# Editing a nanobody against a peptidyl-prolyl cis-trans isomerase

The target is a peptidyl-prolyl cis-trans isomerase, and the binder is a nanobody.

Target sequence: MEITQTTIEVIKPGDGVNFPSAGDIVTLHYIGTLTDGKVFDSTRDRNSPLTMRIGVGQVIIGLDNAILLMSLGARCRLEIPAHDAYGSRGAGTAIPPNAALIYDVELLGIKQ

Starting nanobody: EVQLVESGGGLVQAGGSLRLSCVASGIDISGHTLAWYRQPPGNERDWVATILNSLSLQADSVKGRFTVSRDNAKNTLYLQMNSLEPEDTATYYCWDHNKKIWGQGTLVTVSS

Folding the sequences together gives this model.
């Protein structure tokens, strides 16, 4: 499977009204996997949603951009190529060089 | 002065197609989150589609029929509307989420 561009597929639609702006604080659940299905991180496994500032480059660009399109309550599957993720360097021991990533992400909250 | 100006609306028969344009002036829309909304007669404004860079997402009611796109060199947002139904009758508005600016709207009437 070759992932050349970040793509977004809706699993559960959001409210179509409340969209985050860059700089907002969002609350997310996510499961991140490699293309072979290996989970490298999951807020669901630890029962602890992530709270973070979106649209400001604090996460990989594929995730940062995709969440800005999601309305409150949406759950989406993202396919993110390495150049929108960790690139040729990878990240630690969990993300090898040139890895494309798959996210299942749910937008639980937006605070401006 | 910053403006968004929609065009391309009109009267079309069910099953037909229209292409809407939204030209921005006074700002560069590159990198902005842009959207189309619509307001059916006597109803509230509903979200139609959003685009950020190459990523886009559409409301379920228009999925597979409408395609949002952009041309940054022309500072223009597009909405290609295919397989139009009478329920698509509405005033269509362009929205720049980064600047919180609406266009003036363009009326689409779909007759049976």
């Amino acid at each position: 499977m070759e992932i050349t561009q970040t793509t977004i597929e809706v699993i559960k639609p959001g409210d179509g009204v409340n969209f985050p702006s860059a700089g907002d604080i969002v609350t997310l659940h996510y499961i991140g996997t490699l293309t072979d299905g290996k989970v490298f991180d999951s807020t669901r496994d630890r029962n602890s949603p992530l709270t973070m500032r979106i649209g400001v480059g604090q996460v990989i660009i594929g995730l940062d951009n995709a969440i800005l399109l999601m309305s409150l309550g949406a759950r989406c599957r993202l396919e993110i190529p390495a150049h929108d993720a960790y690139g040729s360097r990878g990240a630690g021991t969990a993300i090898p060089p040139n890895a494309a990533l798959i996210y299942d992400v749910e937008l639980l909250g937006i605070k401006q | 002065e910053v403006q968004l100006v929609e065009s391309g609306g009109g009267l079309v028969q069910a099953g037909g197609s229209l292409r809407l344009s939204c030209v921005a002036s006074g700002i560069d829309i590159s990198g902005h989150t842009l959207a189309w909304y619509r307001q059916p007669p006597g109803n509230e404004r509903d979200w139609v589609a959003t685009i950020l860079n190459s990523l886009s997402l559409q409301a379920d009611s228009v999925k597979g029929r409408f395609t949002v796109s952009r041309d940054n060199a022309k500072n223009t947002l597009y909405l290609q509307m295919n397989s139009l139904e009478p329920e698509d009758t509405a005033t269509y508005y362009c929205w720049d989420h980064n600047k919180k600016i609406w266009g003036q709207g363009t009326l689409v009437t779909v007759s049976s």

The structures and the binding effects described here all come from computation; none of them was measured.

## The outer end of CDR2

The first variant is S56L, and its modelled hold on the target is much looser than that of the incumbent, here the starting design. S56 sits in CDR2, where its small polar side chain only grazes the target's I8 and L69. With L56 the model no longer settles on a reliable placement, so there are no new contacts to read. A likely reason is that a bulky, greasy side chain doesn't suit a spot that held a small polar one. The starting design stays the incumbent.

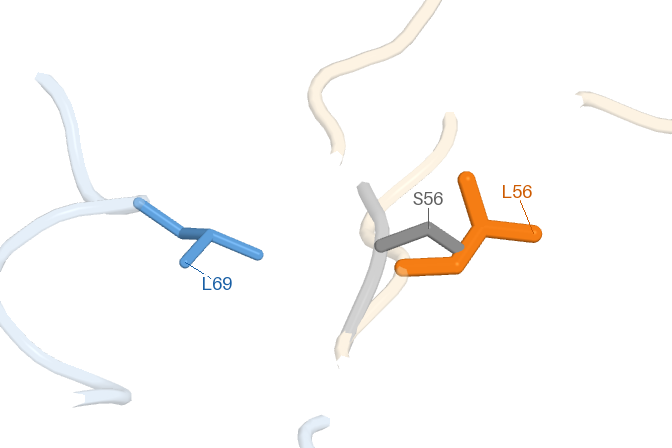
Close-up of S56L, with the old side chain in gray, the new one in orange and the target's L69 in blue. Each close-up shows one of several predicted models, with close polar atoms joined by dashes; a bond that most other predictions lack is treated as absent in the text.

Next come S56G and L57F together, and the computed binding to the target is far weaker. S56 makes its light contact as before, while its neighbour L57 packs against the target's I8, V10 and L69. The variant has no dependable pose, so neither replacement's contacts can be judged. Glycine removes a side chain and makes the backbone more flexible, which may contribute, but the pair doesn't show which change does the harm. The incumbent is unchanged.

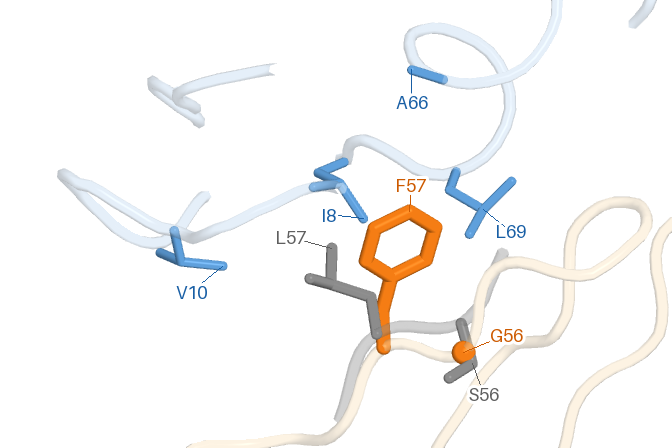
Close-up of S56G and L57F laid onto the earlier design's pose, with the target's I8, V10, A66 and L69.

The variant with T33V and S56T is set against the incumbent, and its predicted binding is superior. T33, in CDR1, lightly touches the target's L68, and V33 does the same. T56 keeps the slight contact with I8 and L69 that S56 had. The listed contacts therefore don't explain the gain. Threonine does keep serine's hydroxyl while adding a little bulk, which may suit position 56 better than leucine's larger, fully greasy side chain. Both changes are carried forward, and the credit can't be divided between them.

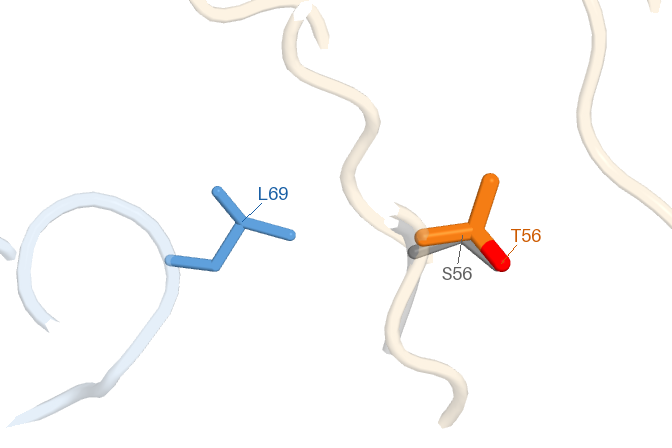
Close-up of S56T beside the target's L69.

## The CDR2 leucines

The L52W variant shows greatly reduced predicted binding to the target. L52, in CDR2, packs against the target's N65, L68 and L69. W52 gives up L68 and reaches T6, G62 and A66 instead, and the whole pose shifts. The binder's V33 now presses on N65, L68 and L69, but L55 loses T6 and N65, and L57 loses I8. Tryptophan is probably too large for the place leucine fills, so its new contacts come at its neighbours' expense. The incumbent keeps L52.

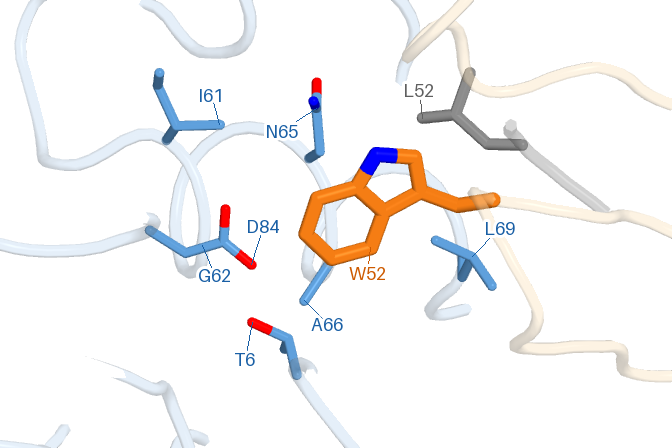
Close-up of L52W, with the target's T6, I61, G62, N65, A66, L69 and D84.

With L57F alone, the binder is expected to bind the target about as readily as before. F57 keeps leucine's contacts with I8, V10 and L69 and adds the target's C76. One greasy side chain has replaced another, which may be why little changes, and the extra contact brings no visible benefit. This also casts some suspicion on S56G in the earlier pair, although that pair was tested in a different background. The incumbent stays as it is.

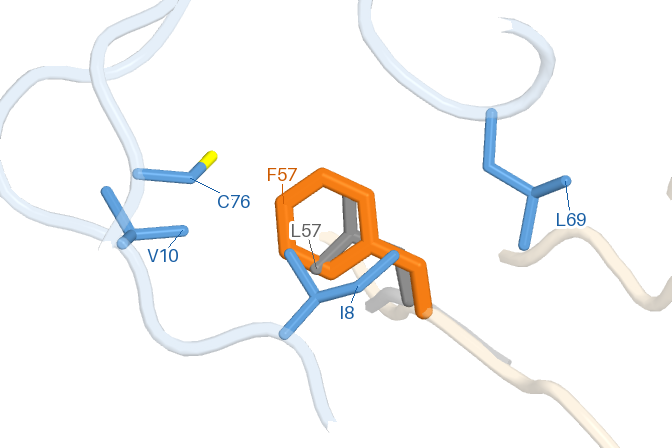
Close-up of L57F, with the target's I8, V10, L69 and C76.

L52Y and L55F are built together from the incumbent, and toward the target the result is predicted to be much the weaker binder. Y52 touches the same target residues as L52 did. L55 packs on T6, I8, N65 and L69, and F55 keeps all of these while adding G62 and A66. Over in CDR3, however, K100 loses its hydrogen bond to the target's S21. The added aromatic bulk may strain the fit in ways a contact list doesn't show. The pair can't say which change costs more, and neither is kept.

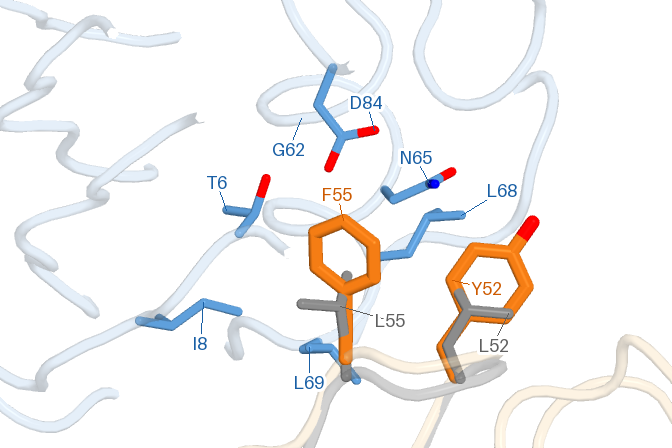
Close-up of L52Y and L55F, with the target's T6, I8, G62, N65, L68, L69 and D84.

L55I leaves the binder's modelled hold on the target much looser than the incumbent's. I55 still packs on T6, I8 and L69 but loses N65. Isoleucine matches leucine in size and greasiness, so the difference in shape is the likeliest culprit, with the lost N65 contact as the only visible clue. L55 remains.

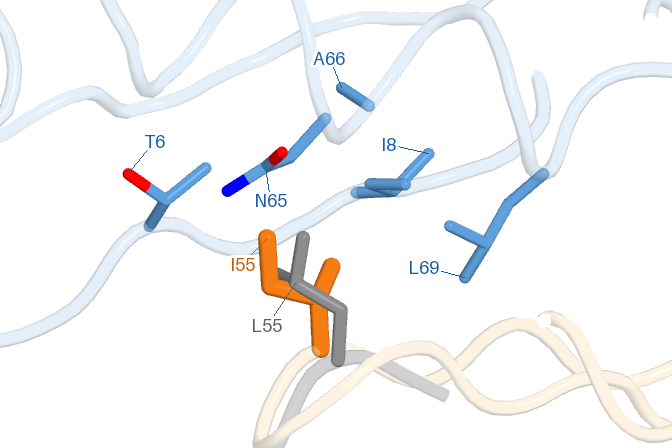
Close-up of L55I, with the target's T6, I8, N65, A66 and L69.

## The inner part of CDR2 and its neighbours

For T50S with L52P, the computed binding to the target is far weaker. T50, at the start of CDR2, brushes the target's F19 and L69, while L52 packs on N65, L68 and L69. The model finds no trustworthy placement for the variant. Proline stiffens the backbone and has less side chain to offer than leucine, which may be the larger problem, but the two changes aren't separated. The incumbent holds.

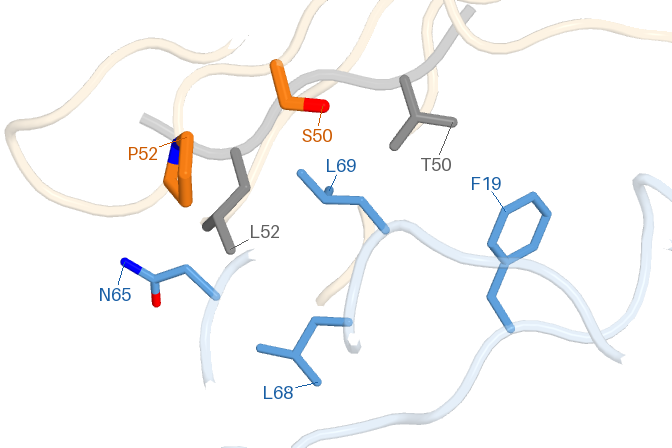
Close-up of T50S and L52P, with the target's F19, N65, L68 and L69.

L52P returns alongside K100G, and against the incumbent the predicted binding is found to be inferior by a wide margin. In the incumbent, K100 hydrogen-bonds to the target's S21, and glycine has no side chain with which to do that. Once more the pose is unreliable. L52P is common to both of these failures, which makes it the leading suspect without proving the case. Neither change is carried on.

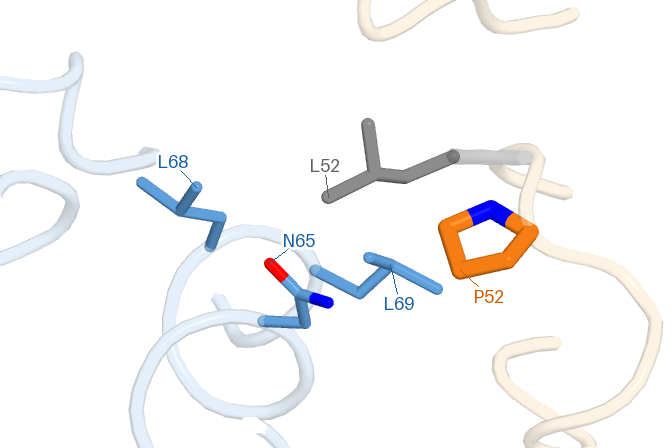
Close-up of L52P laid onto the earlier design's pose, with the target's N65, L68 and L69.

The T50V and L55I variant shows roughly unchanged predicted binding to the target. V50 now packs firmly on L69, and I55 this time keeps T6, I8, N65 and L69. V33 also gains L69, while L57 loses it. Valine's greasier side chain against L69 may offset the cost that L55I carries by itself. With no clear gain, the incumbent stays.

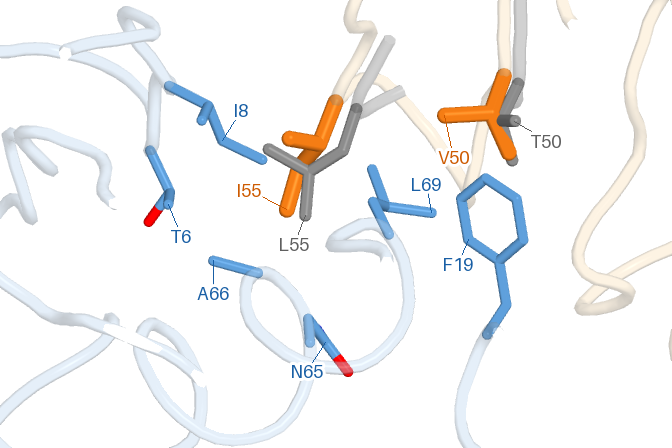
Close-up of T50V and L55I, with the target's T6, I8, F19, N65, A66 and L69.

## Position 57, position 55 and CDR1

With L57S, the binder is predicted to bind the target less readily. S57 still meets I8 and L69 but no longer reaches V10. A small polar side chain probably covers this greasy patch poorly, where phenylalanine could cover it. L57 is retained.

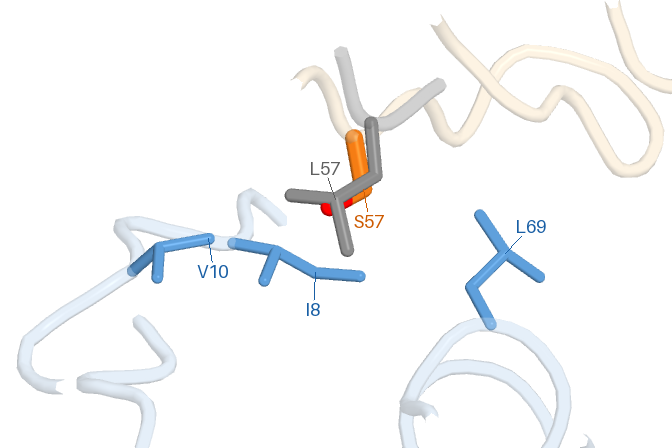
Close-up of L57S, with the target's I8, V10 and L69.

V33H and L57I are made together from the incumbent, and toward the target the variant is expected to be much the weaker binder. V33 grazes L68 from CDR1, and L57 packs on I8, V10 and L69. No reliable pose emerges, so the contacts can't explain the loss. Histidine is the larger departure in polarity, yet blame can't be assigned within the pair. The incumbent is untouched.

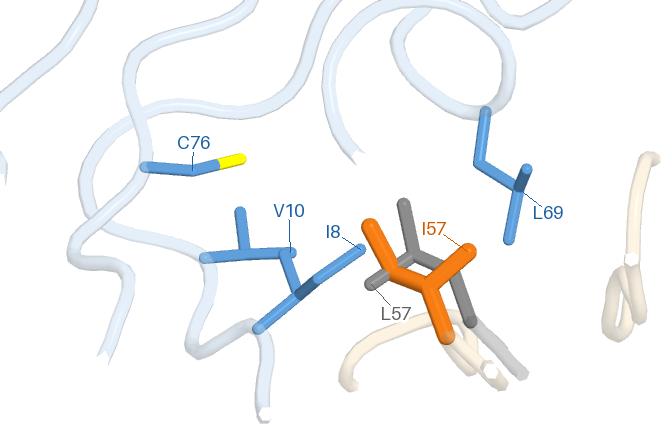
Close-up of L57I, with the target's I8, V10, L69 and C76.

Combining L52Y with L55Y leaves the binder's modelled hold on the target much looser than the incumbent's. Y52 keeps leucine's contacts. Y55 keeps those of L55, adds G62 and A66, and forms a hydrogen bond to the target's D84. The binder's Y37 also gains a hydrogen bond to the backbone of the target's G16, while K100 loses its bond to S21. The interface looks richer but is predicted to be poorer, perhaps because the bulk of two tyrosines disturbs the fit. Both leucines stay.

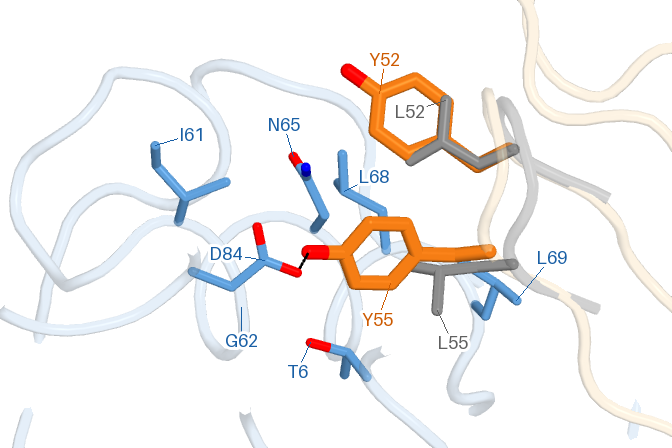
Close-up of L52Y and L55Y, with the target's T6, I61, G62, N65, L68, L69 and D84.

L55F is now tried by itself, and its computed binding to the target is weaker. F55 keeps T6, N65 and L69 and gains G62, but loses I8, and K100 again lets go of S21. Phenylalanine's extra size is a plausible cause. The drop is smaller than when L52Y came along too, which hints that L52Y adds a cost of its own. L55 stays in the incumbent.

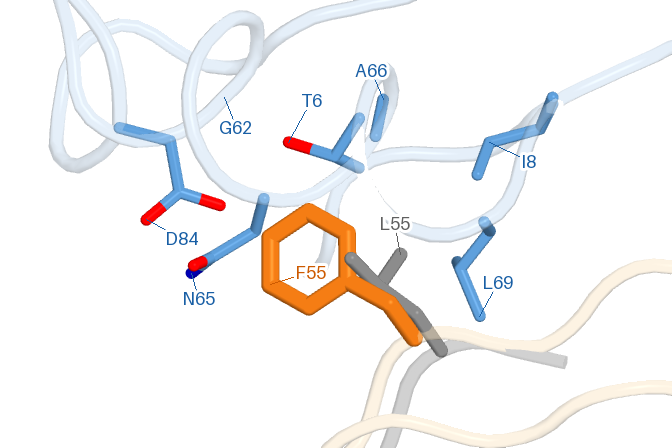
Close-up of L55F, with the target's T6, I8, G62, N65, A66, L69 and D84.

The L57K variant is set against the incumbent, and its predicted binding is found to be far inferior. Leucine's contacts there are with I8, V10 and L69, all greasy residues of the target. Lysine brings a positive charge that such a patch can't satisfy, a likely reason that the model finds no dependable pose. The incumbent keeps L57.

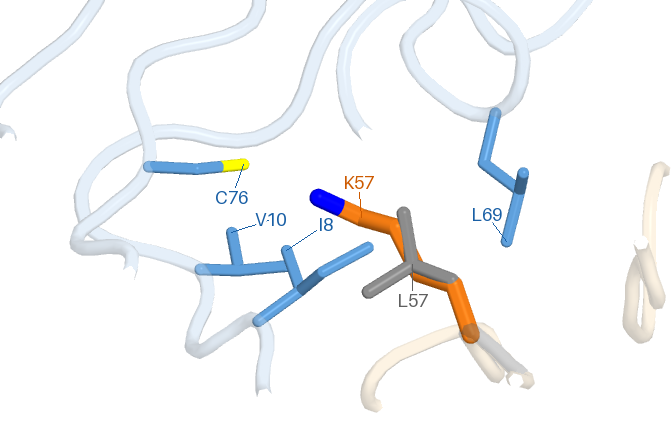
Close-up of L57K laid onto the earlier design's pose, with the target's I8, V10, L69 and C76.

L57G shows strongly reduced predicted binding to the target. Glycine leaves nothing to cover I8, V10 and L69, and the placement is again unreliable. Losing the side chain altogether appears to cost more than shrinking it to serine did. The change is dropped.

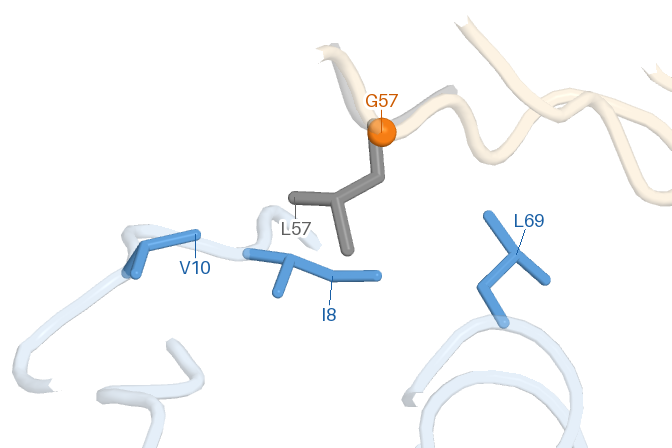
Close-up of L57G laid onto the earlier design's pose, with the target's I8, V10 and L69.

## CDR3, and CDR1 with position 57

With H97K, the binder is predicted to bind the target more readily. H97, in CDR3, hydrogen-bonds to the backbone of the target's P20 and to S21. K97 keeps the bond to P20 and packs against S21 instead of bonding to it. Elsewhere, the binder's D60 gains P13, while L52 loses L68, L57 loses V10 and K100 loses S21. These contacts don't account for the improvement. H97K joins the incumbent.

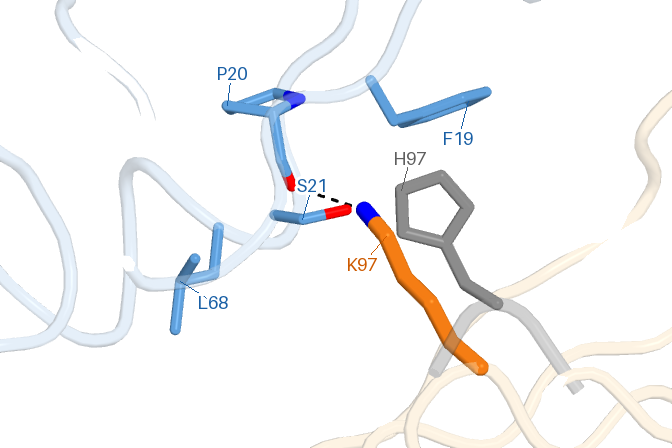
Close-up of H97K, with the target's F19, P20, S21 and L68.

D28S and L57N are built together from this new incumbent, and toward the target the variant is predicted to be the stronger binder. D28, in CDR1, has no steady contact with the target, and neither does S28. N57 keeps the contacts L57 has with I8 and L69, and its side chain adds a hydrogen bond to the backbone of L69. That bond may be what lets a polar residue work here when serine, which showed none, did not. Still, the pair leaves open how much D28S contributes. Both changes are carried forward.

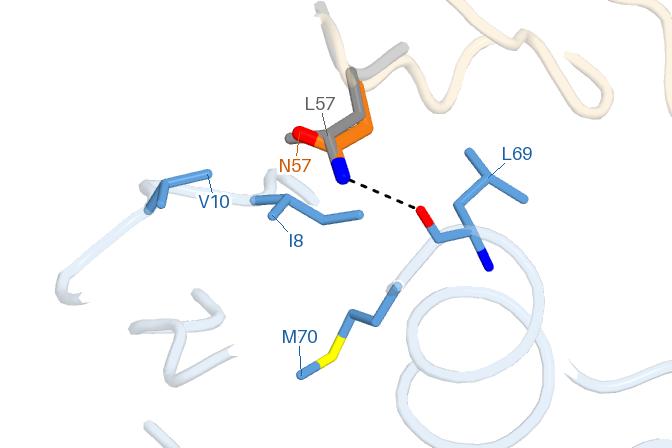
Close-up of L57N, with the target's I8, V10, L69 and M70.

## The finished design

That variant is the overall best, with predicted binding far better than the start's. It carries D28S, T33V, S56T, L57N and H97K.

Final nanobody: EVQLVESGGGLVQAGGSLRLSCVASGISISGHVLAWYRQPPGNERDWVATILNSLTNQADSVKGRFTVSRDNAKNTLYLQMNSLEPEDTATYYCWDKNKKIWGQGTLVTVSS

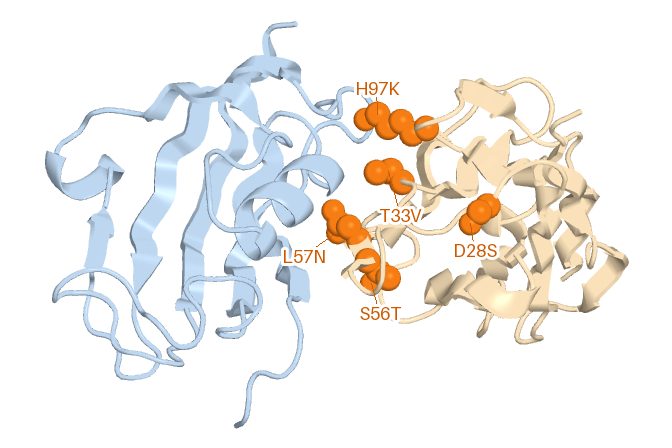
The whole final complex, with the target in pale blue, the binder in pale orange and the side chains that differ from the start as orange spheres.

## What this target wants from a binder

The predictions favor a CDR2 that lays well-fitted, mostly greasy side chains along the target's T6, I8, N65 and L69. Leucine is the safest choice at 52 and 55. Larger aromatics at either position lose, even when they add contacts, though tyrosine was only tried in pairs. Proline at 52 fails in both of its pairings. Isoleucine at 55 is costly alone and holds level only alongside T50V.

Position 57 needs a side chain that covers I8 and L69. Leucine and phenylalanine serve about equally, and asparagine, which adds a hydrogen bond to the backbone of L69, is part of a better pair. Serine, glycine and lysine are best avoided there. Position 56 seems to want something small and polar: threonine is in a winning pair, while leucine fails.

From CDR3, lysine at 97 is favored for its hydrogen bond to the backbone of P20 and its contact with S21. Framework W47, against G16 and F19, and S54, bonded to Q5, complete the predicted interface, but neither was varied, so their importance is untested. The broader lesson is to value fit over the number of contacts, since several variants touched more of the target and were still predicted to bind it less well.